# A nanobody interface on a Cardiobacterium antiterminator Q family protein

The surface covered by the nanobody was largely helical, with an adjoining loop, and mixed aromatic and aliphatic side chains with charged ones. It belonged to an antiterminator Q family protein from Cardiobacterium. The structures and binding effects described here, however plausible, were computed and not measured.

Target sequence: MSDYLDIENLLLRYGRWVRSGDGRVGYPRCAAFAAAIPAVIPDDAVADMADSEGERVGRAMQALKSVNGEAHKALVVRFVYGVTDDTTAGRQFGMGSRGKVWRLRQQGYHWLSGYFCAAEIS

Starting nanobody: EVQLQASGGGLVQAGGSLRLSCAASGSISDFFGTAWYRQSPGKERELVAKSLGRRPEYADSVKGRFTISNDAAKNTVDLQMNSLKPEDTAVYYCNALYLEYVGGRLVRQDVWGQGTQVTVSS

Backbone model:
């Protein structure tokens, strides 16, 4: 059960927005790491995200990175790179055990939930 | 934009050691992955070592002799080269996969450093 389903869905949409063709500004050509970054991201099932919403989520993600880089990395690995197996994420991206990856992701969810709540109040 | 500069090359006797350093203008904690390549005259540039998170991979010709690592204190990506052979003679280049936010969009950048000459005499 996920207490953060709305945040998870938002981040799935954000990941798709990041990977979309219109988001290719500054994308490099093939590098040594192209094959090492899996593109296991199906999906016609993930709703589109407007640019203004993508920019807003992006600002939140940048803010998270500045205060908790490990949690930020866990979210990027899962939602932008599509690595949903926490054991694989921990081993391949240096984030530790499966349990630590899960805890880092929960920290990211909690922080983003608070970030968006504070933004609405102001 | 991130800039890379490789250094530490030189002339060394066979069997000797060198440590190459790749200095970055941005924080190396932001690198998703790093690599070292080399190029001998008349040959194509070849991968020597790469690291994605904590998972280094090496060309067969250098396994056991070379080690890629990060030095957070110096903000460098290093290549320790031991038991050098004349066939290791080449210009060595560093490469990094860098992620940056552009308009809220997390964008993959592939950056290269200038080369440093390594010459191994018999």
């Amino acid at each position: 059960m996920s207490d953060y389903l709305d945040i998870e869905n938002l981040l799935l949409r954000y990941g798709r927005w990041v990977r979309s063709g219109d988001g290719r500004v500054g994308y490099p050509r093939c590098a040594a790491f192209a094959a090492a970054i899996p593109a296991v991201i199906p999906d016609d099932a993930v709703a589109d995200m407007a640019d203004s919403e993508g920019e807003r989520v992006g600002r939140a993600m940048q803010a998270l990175k500045s205060v908790n880089g490990e949690a930020h990395k866990a979210l990027v690995v899962r939602f932008v790179y599509g690595v949903t197996d926490d054991t694989t994420a921990g081993r391949q991206f240096g984030m530790g055990s499966r349990g630590k990856v899960w805890r880092l992701r929960q920290q990211g969810y909690h922080w983003l939930s608070g970030y968006f709540c504070a933004a609405e109040i102001s | 934009e991130v800039q890379l500069q490789a250094s530490g090359g030189g002339l060394v006797q066979a069997g000797g050691s060198l440590r190459l350093s790749c200095a970055a203008s941005g924080s190396i904690s932001d690198f998703f992955g790093t690599a070292w390549y080399r190029q001998s005259p008349g040959k194509e540039r070849e991968l020597v070592a790469k690291s994605l998170g904590r998972r280094p991979e090496y060309a067969d010709s250098v396994k056991g002799r070379f080690t890629i690592s990060n030095d957070a204190a110096k903000n460098t990506v290093d290549l320790q080269m031991n038991s050098l052979k004349p066939e290791d003679t080449a210009v060595y280049y560093c490469n990094a996969l860098y992620l940056e936010y552009v308009g809220g969009r997390l964008v993959r950048q592939d950056v290269w450093g200038q080369g440093t000459q390594v010459t191994v005499s018999s």

Numbering runs sequentially along each chain and follows no antibody scheme. Substitutions always refer to the binder, and each variant was built from, and compared with, the best design so far.

## CDR3 and the neighbouring binder surface

The first variant carried L99E in CDR3, where leucine had rested against the target's Tyr81. The computed verdict was a gain. Glutamate formed a hydrogen bond with that tyrosine, suggesting that a polar partner suited it better, and binder Leu52 gained contact with target Phe33. L99E was carried forward.

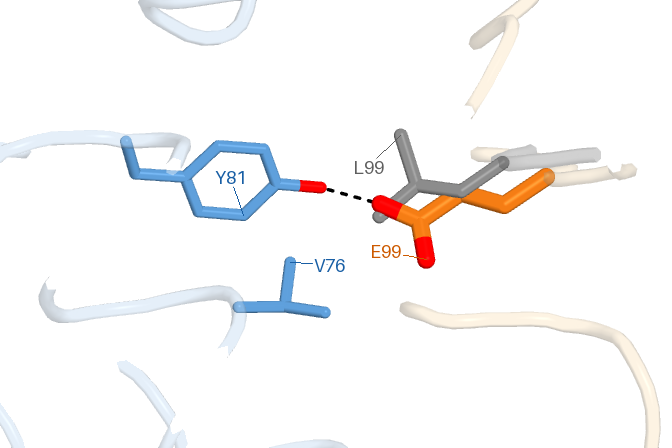
L99E beside target Val76 and Tyr81, with the old side chain in gray, the new one in orange and target residues in blue. These views use one predicted model apiece and draw its polar contacts as dashes; the description keeps to bonds found in a majority of the models.

The next variant combined A35V (CDR1), K50R (CDR2) and Y101E (CDR3). Binder Ala35 had grazed target Ala32, and binder Lys50 had hydrogen-bonded to that residue's backbone. Binder Tyr101 had lain against target Met61, Gln62 and His72, hydrogen-bonding to the histidine. Owing to these substitutions, the predicted complex weakened greatly, and no reliable pose emerged. Loss of the aromatic ring was a plausible cause, though it was not isolated.

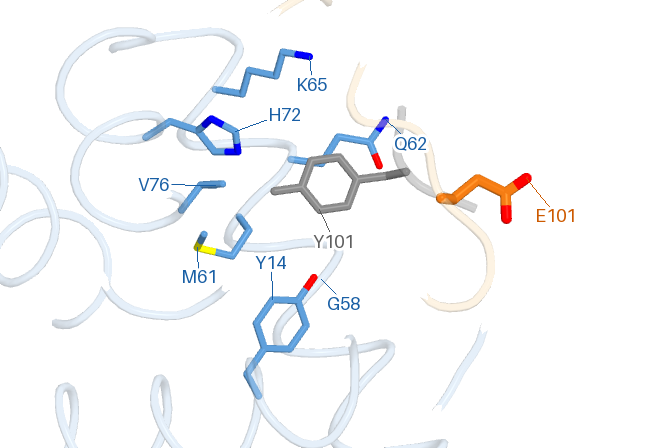
Y101E laid onto the earlier pose, near target Met61, Gln62 and His72.

T34L, A35S, R54Y and N95K altered residues that had only brushed the target, at Cys30, Ala32, Phe33 and Gly94. Predicted affinity seemed to stay about where it was. Binder Tyr54 grazed target Arg91 and Gly94, while the other three made no lasting contact, so little had apparently been at stake. None was retained.

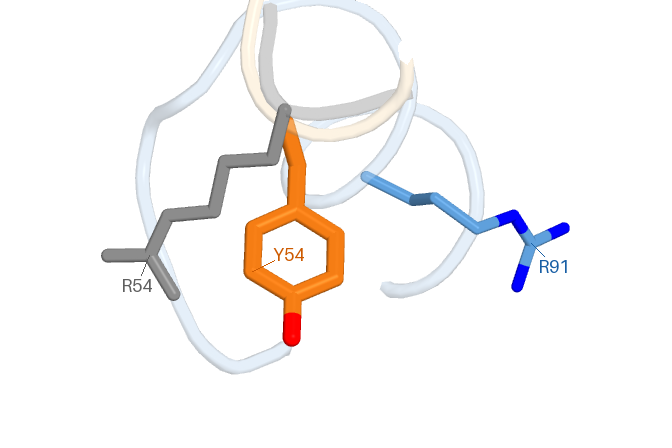
R54Y near target Arg91, with the old binder laid onto the new pose.

Y101R replaced only the tyrosine that lay against target Met61, Gln62 and His72. The prediction was a large loss, and the binder could not be placed with confidence. Arginine is long and can form hydrogen bonds, but its flexible, charged side chain probably could not reproduce the fit of a flat phenol ring.

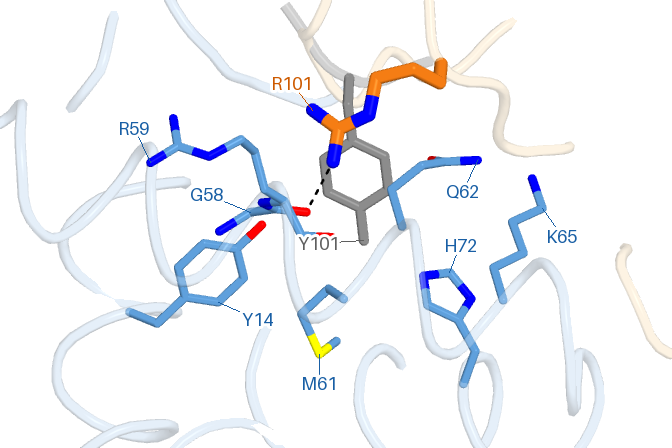
Y101R among target Tyr14, Met61, Gln62 and His72.

## CDR2 and the far side of CDR3

S51D, L52Q and G53P in CDR2 came with R108K in CDR3. Binder Leu52 had packed against target Phe33 and Phe93, with its two neighbours making only light contact. Binder Arg108 had met target Tyr27 and Pro28 and hydrogen-bonded to target Tyr81. With these changes, the modelled complex held about as before, and the variant was set aside. Binder Gln52 met target Phe33 and Ala36, the proline met target Phe93, and the lysine moved to target Ile37. New contacts may have offset those lost.

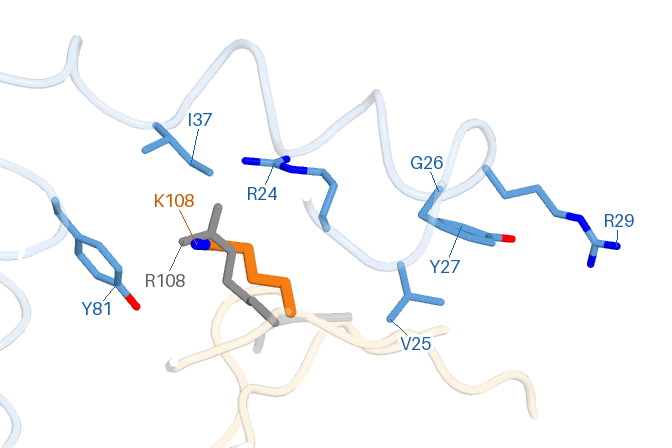
R108K with target Tyr27, Ile37 and Tyr81.

L52F alone enlarged the leucine that touched target Phe33 and Phe93. It appeared to leave expected affinity roughly unchanged and was not kept. The phenylalanine merely grazed target Ala32, so the contacts did not explain why the lost packing cost so little.

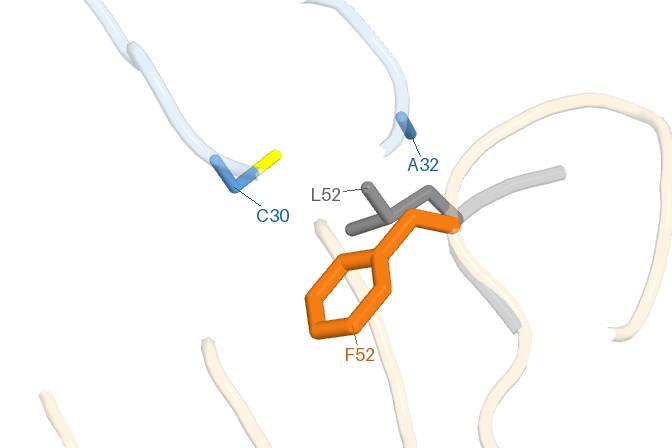
L52F near target Cys30 and Ala32, with the old binder laid onto the new pose.

L52F was then combined with R54S, E99L and R105G. Besides the two CDR2 positions, this affected the hydrogen bond to target Tyr81 and the many contacts of binder Arg105. That arginine had packed against target Trp17, Val18 and Gly21, bonded to the tryptophan's backbone and formed a salt bridge with target Asp51. The computed verdict was a loss. Binder Phe52 found target Phe33, Ala36 and Ile37, and the serine bonded to the backbone of target Arg91. However, the leucine only packed against target Tyr81, and the glycine made little contact. The lost CDR3 interactions probably outweighed the additions.

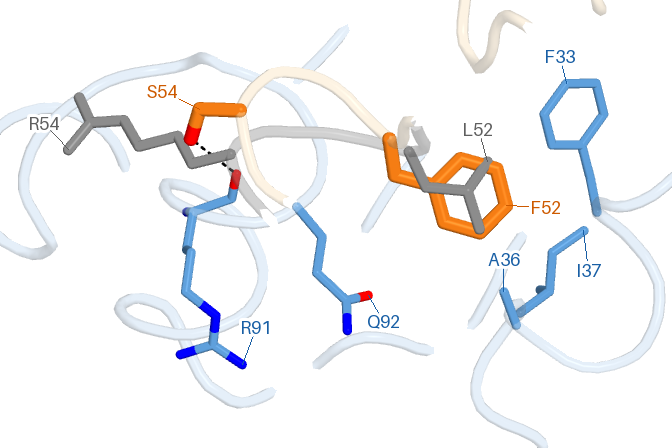
L52F and R54S with target Phe33, Ala36, Ile37 and Arg91.

A35L, R54K and L106W changed two marginal contacts, with target Ala32 and Gly94, and a CDR3 leucine seated on target Val76. Owing to this combination, predicted binding fell sharply, leaving no dependable pose. Added bulk at binder position 106 or 35 may have crowded the interface, but the two could not be separated.

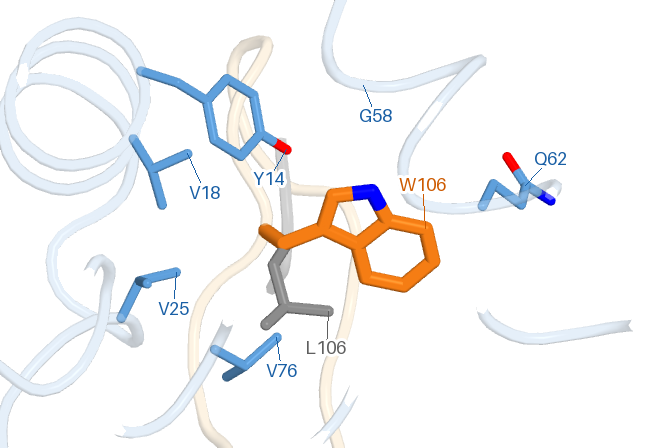
L106W laid onto the earlier pose, near target Tyr14, Val18 and Val76.

R55S removed a CDR2 arginine that had no persistent contact with the target. Modelled affinity seemed much the same. The serine brushed target Arg91, while binder Leu52 and Arg54 settled against target Ala36 and Gly94, respectively. The arginine was apparently dispensable, although the substitution was not adopted here.

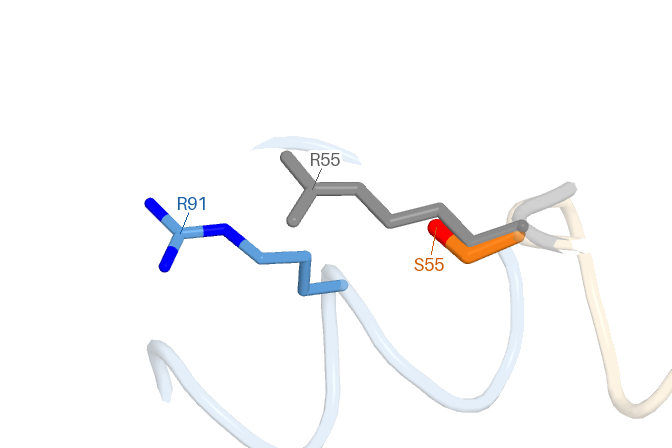
R55S near target Arg91, with the old binder laid onto the new pose.

## The surface around target His72 and Tyr81

R54S, E99Q and Y101M altered, respectively, a light contact with target Gly94, the hydrogen bond to target Tyr81 and the ring beside target His72. The predicted result was a heavy loss, without a credible pose. Methionine lacks tyrosine's ring and hydroxyl, and glutamine lacks glutamate's charge; either could have contributed.

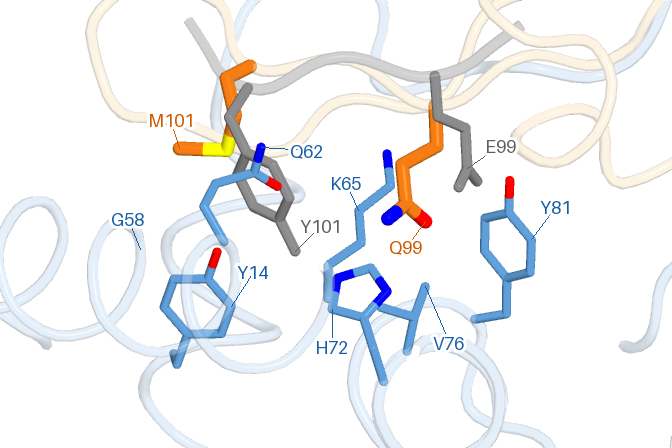
Y101M and E99Q with target Gln62, His72, Val76 and Tyr81.

E99W alone replaced the glutamate bonded to target Tyr81. Owing to this substitution, the modelled complex became far weaker, and its geometry was uncertain. Since leucine had been accommodated here, the size of the indole was a likelier problem than its hydrophobicity.

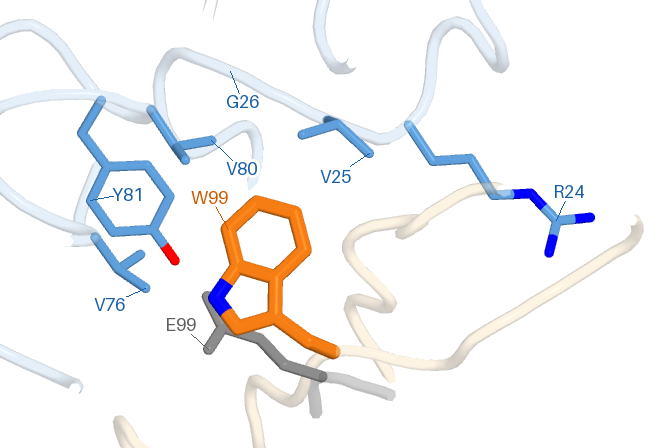
E99W laid onto the earlier pose, near target Val76, Val80 and Tyr81.

G33F, L52I, G53R and Y101F were introduced together. The two glycines and the leucine had lain around target Phe33 and Phe93, and the tyrosine had hydrogen-bonded to target His72. The set appeared to leave predicted affinity far lower, with no trustworthy pose. Removing the tyrosine hydroxyl may have mattered, but so may placing large side chains at two glycine positions.

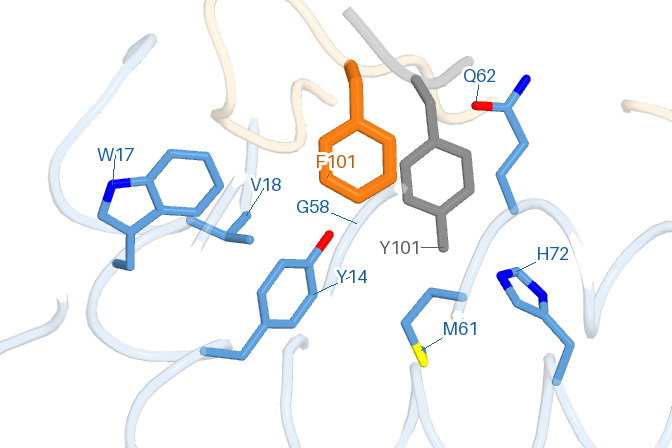
Y101F laid onto the earlier pose, near target Met61, Gln62 and His72.

E99R reversed the charge of the residue bonded to target Tyr81. The computed verdict was a large loss, and no binding mode was well defined. As with tryptophan, the site seemed unsuited to a larger side chain, and the positive charge may have added to the cost.

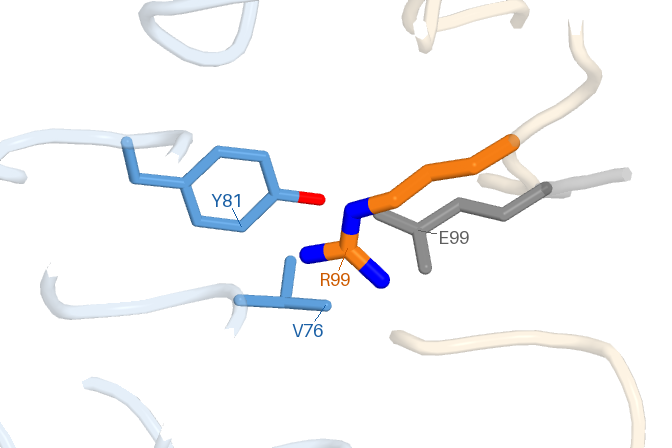
E99R laid onto the earlier pose, beside target Val76 and Tyr81.

## The surface around target Phe33 and Phe93

F32V and G33L in CDR1 accompanied L52F. Binder Phe32 had packed against target Tyr81 and Phe93, the glycine had skimmed target Phe33, and the leucine had touched target Phe33 and Phe93. Owing to the three together, the predicted complex strengthened, and this became the best design so far.

The pose shifted. Binder Val32 met target Ile37 and Tyr81, and binder Leu33 covered target Phe33 and Ala36. Binder Phe52 lay against target Tyr81 and Phe93, while CDR2 gained backbone hydrogen bonds to target Gln92. Because L52F alone had been neutral, the gain probably required the redistribution of hydrophobic bulk in CDR1.

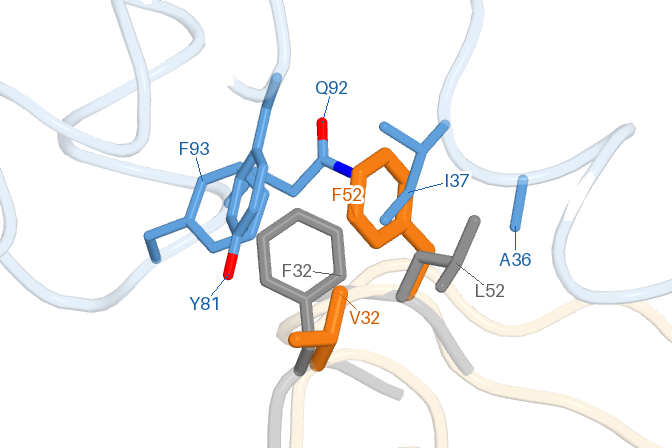
L52F and F32V with target Ile37, Tyr81, Gln92 and Phe93.

R55S was tested in this background, where the arginine rested on target Gln92. It seemed to leave computed affinity about where it was and was not retained. Serine kept the contact, suggesting that neither length nor charge was needed.

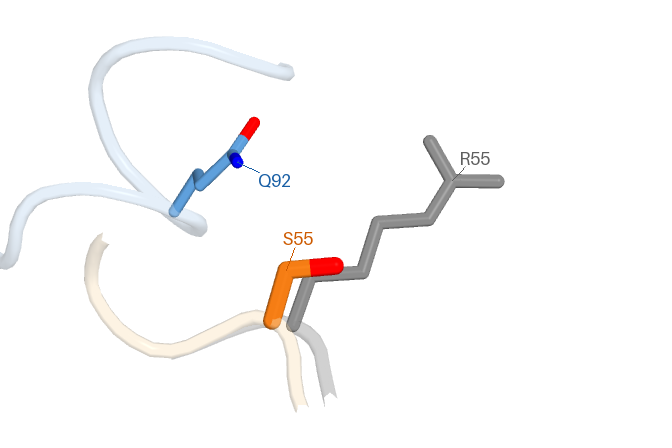
R55S beside target Gln92.

F52I, R55S, V107T and Q109Y followed. Binder Phe52 had engaged target Tyr81, Gln92 and Phe93, and the arginine had touched target Gln92. In CDR3, the valine had grazed target Arg24 and the glutamine had lacked a stable partner. The predicted verdict was a gain, and all four were carried forward.

Binder Ile52 nestled among target Phe33, Ile37 and Phe93, whereas the other new residues made little or no contact. Hydrogen bonds appeared from binder Lys50 to the backbone of target Ala32, from binder Glu99 to target Tyr27, and from the backbone of binder Leu106 to target Tyr14. Some contacts disappeared, including a salt bridge between binder Arg108 and target Asp22. The branched isoleucine may have improved the overall seating, although its effect was not isolated.

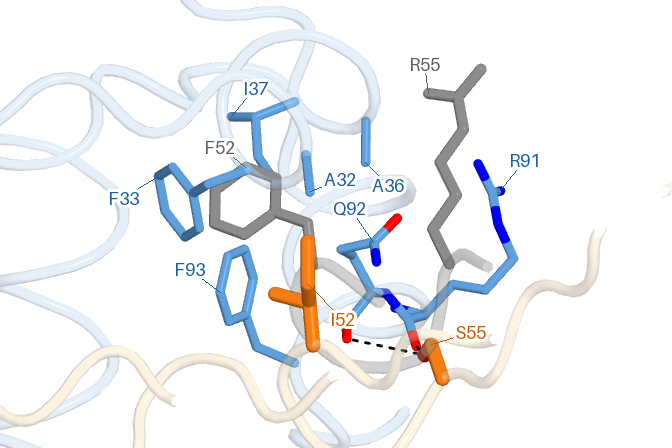
F52I and R55S with target Phe33, Ile37, Gln92 and Phe93.

I52L, S55T, E99W and T107I changed the isoleucine beside target Phe33, two lightly engaged residues, and the glutamate bonded to target Tyr27 and Tyr81. Owing to this set, modelled binding weakened severely, and no pose was convincing. E99W was the likeliest cause, having had a similar effect alone.

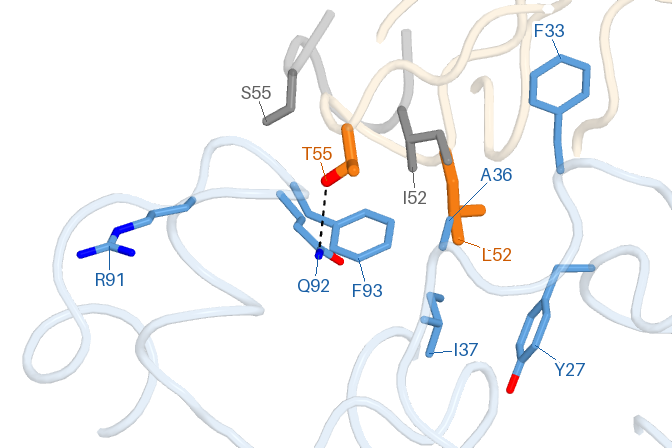
I52L and S55T with target Phe33, Ile37, Gln92 and Phe93.

## The interface as a whole

The best design overall carried F32V, G33L, L52I, R55S, L99E, V107T and Q109Y relative to the start. It was predicted to bind far better than the starting nanobody, through a confidently modelled interface.

Final sequence: EVQLQASGGGLVQAGGSLRLSCAASGSISDFVLTAWYRQSPGKERELVAKSIGRSPEYADSVKGRFTISNDAAKNTVDLQMNSLKPEDTAVYYCNALYEEYVGGRLTRYDVWGQGTQVTVSS

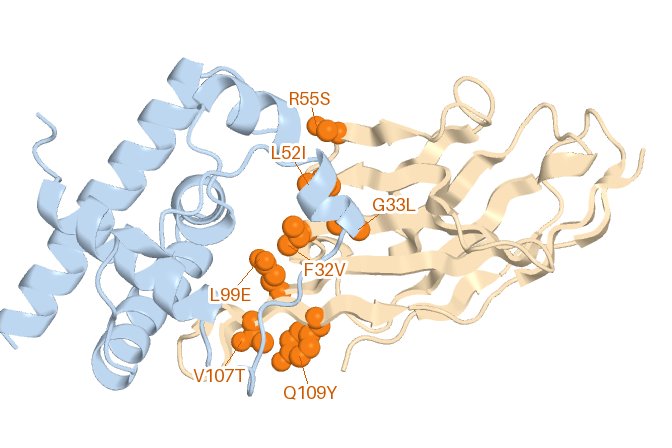
The final complex, with the target in pale blue, the binder in pale orange and side chains that differ from the start as orange spheres.

The predictions favored an interface carried largely by CDR3. Its main elements were glutamate at position 99, hydrogen-bonding to target Tyr27 and Tyr81, and tyrosine at 101, against target Met61, Gln62 and His72. Less directly, they supported keeping arginine at 105 for target Trp17 and Asp51, and leucine at 106 for target Val18, Val76 and Val80. On the hydrophobic surface around target Phe33 and Phe93, they favored aliphatic side chains at binder positions 32, 33 and 52 in combination, while position 55 accepted either arginine or serine.

The predictions argued against tryptophan or arginine at binder position 99 and against replacing binder Tyr101, since every variant lacking it fared far worse, although only arginine was tested there alone. Added bulk at binder positions 35 and 106 was also disfavored, on the weaker evidence of combined substitutions.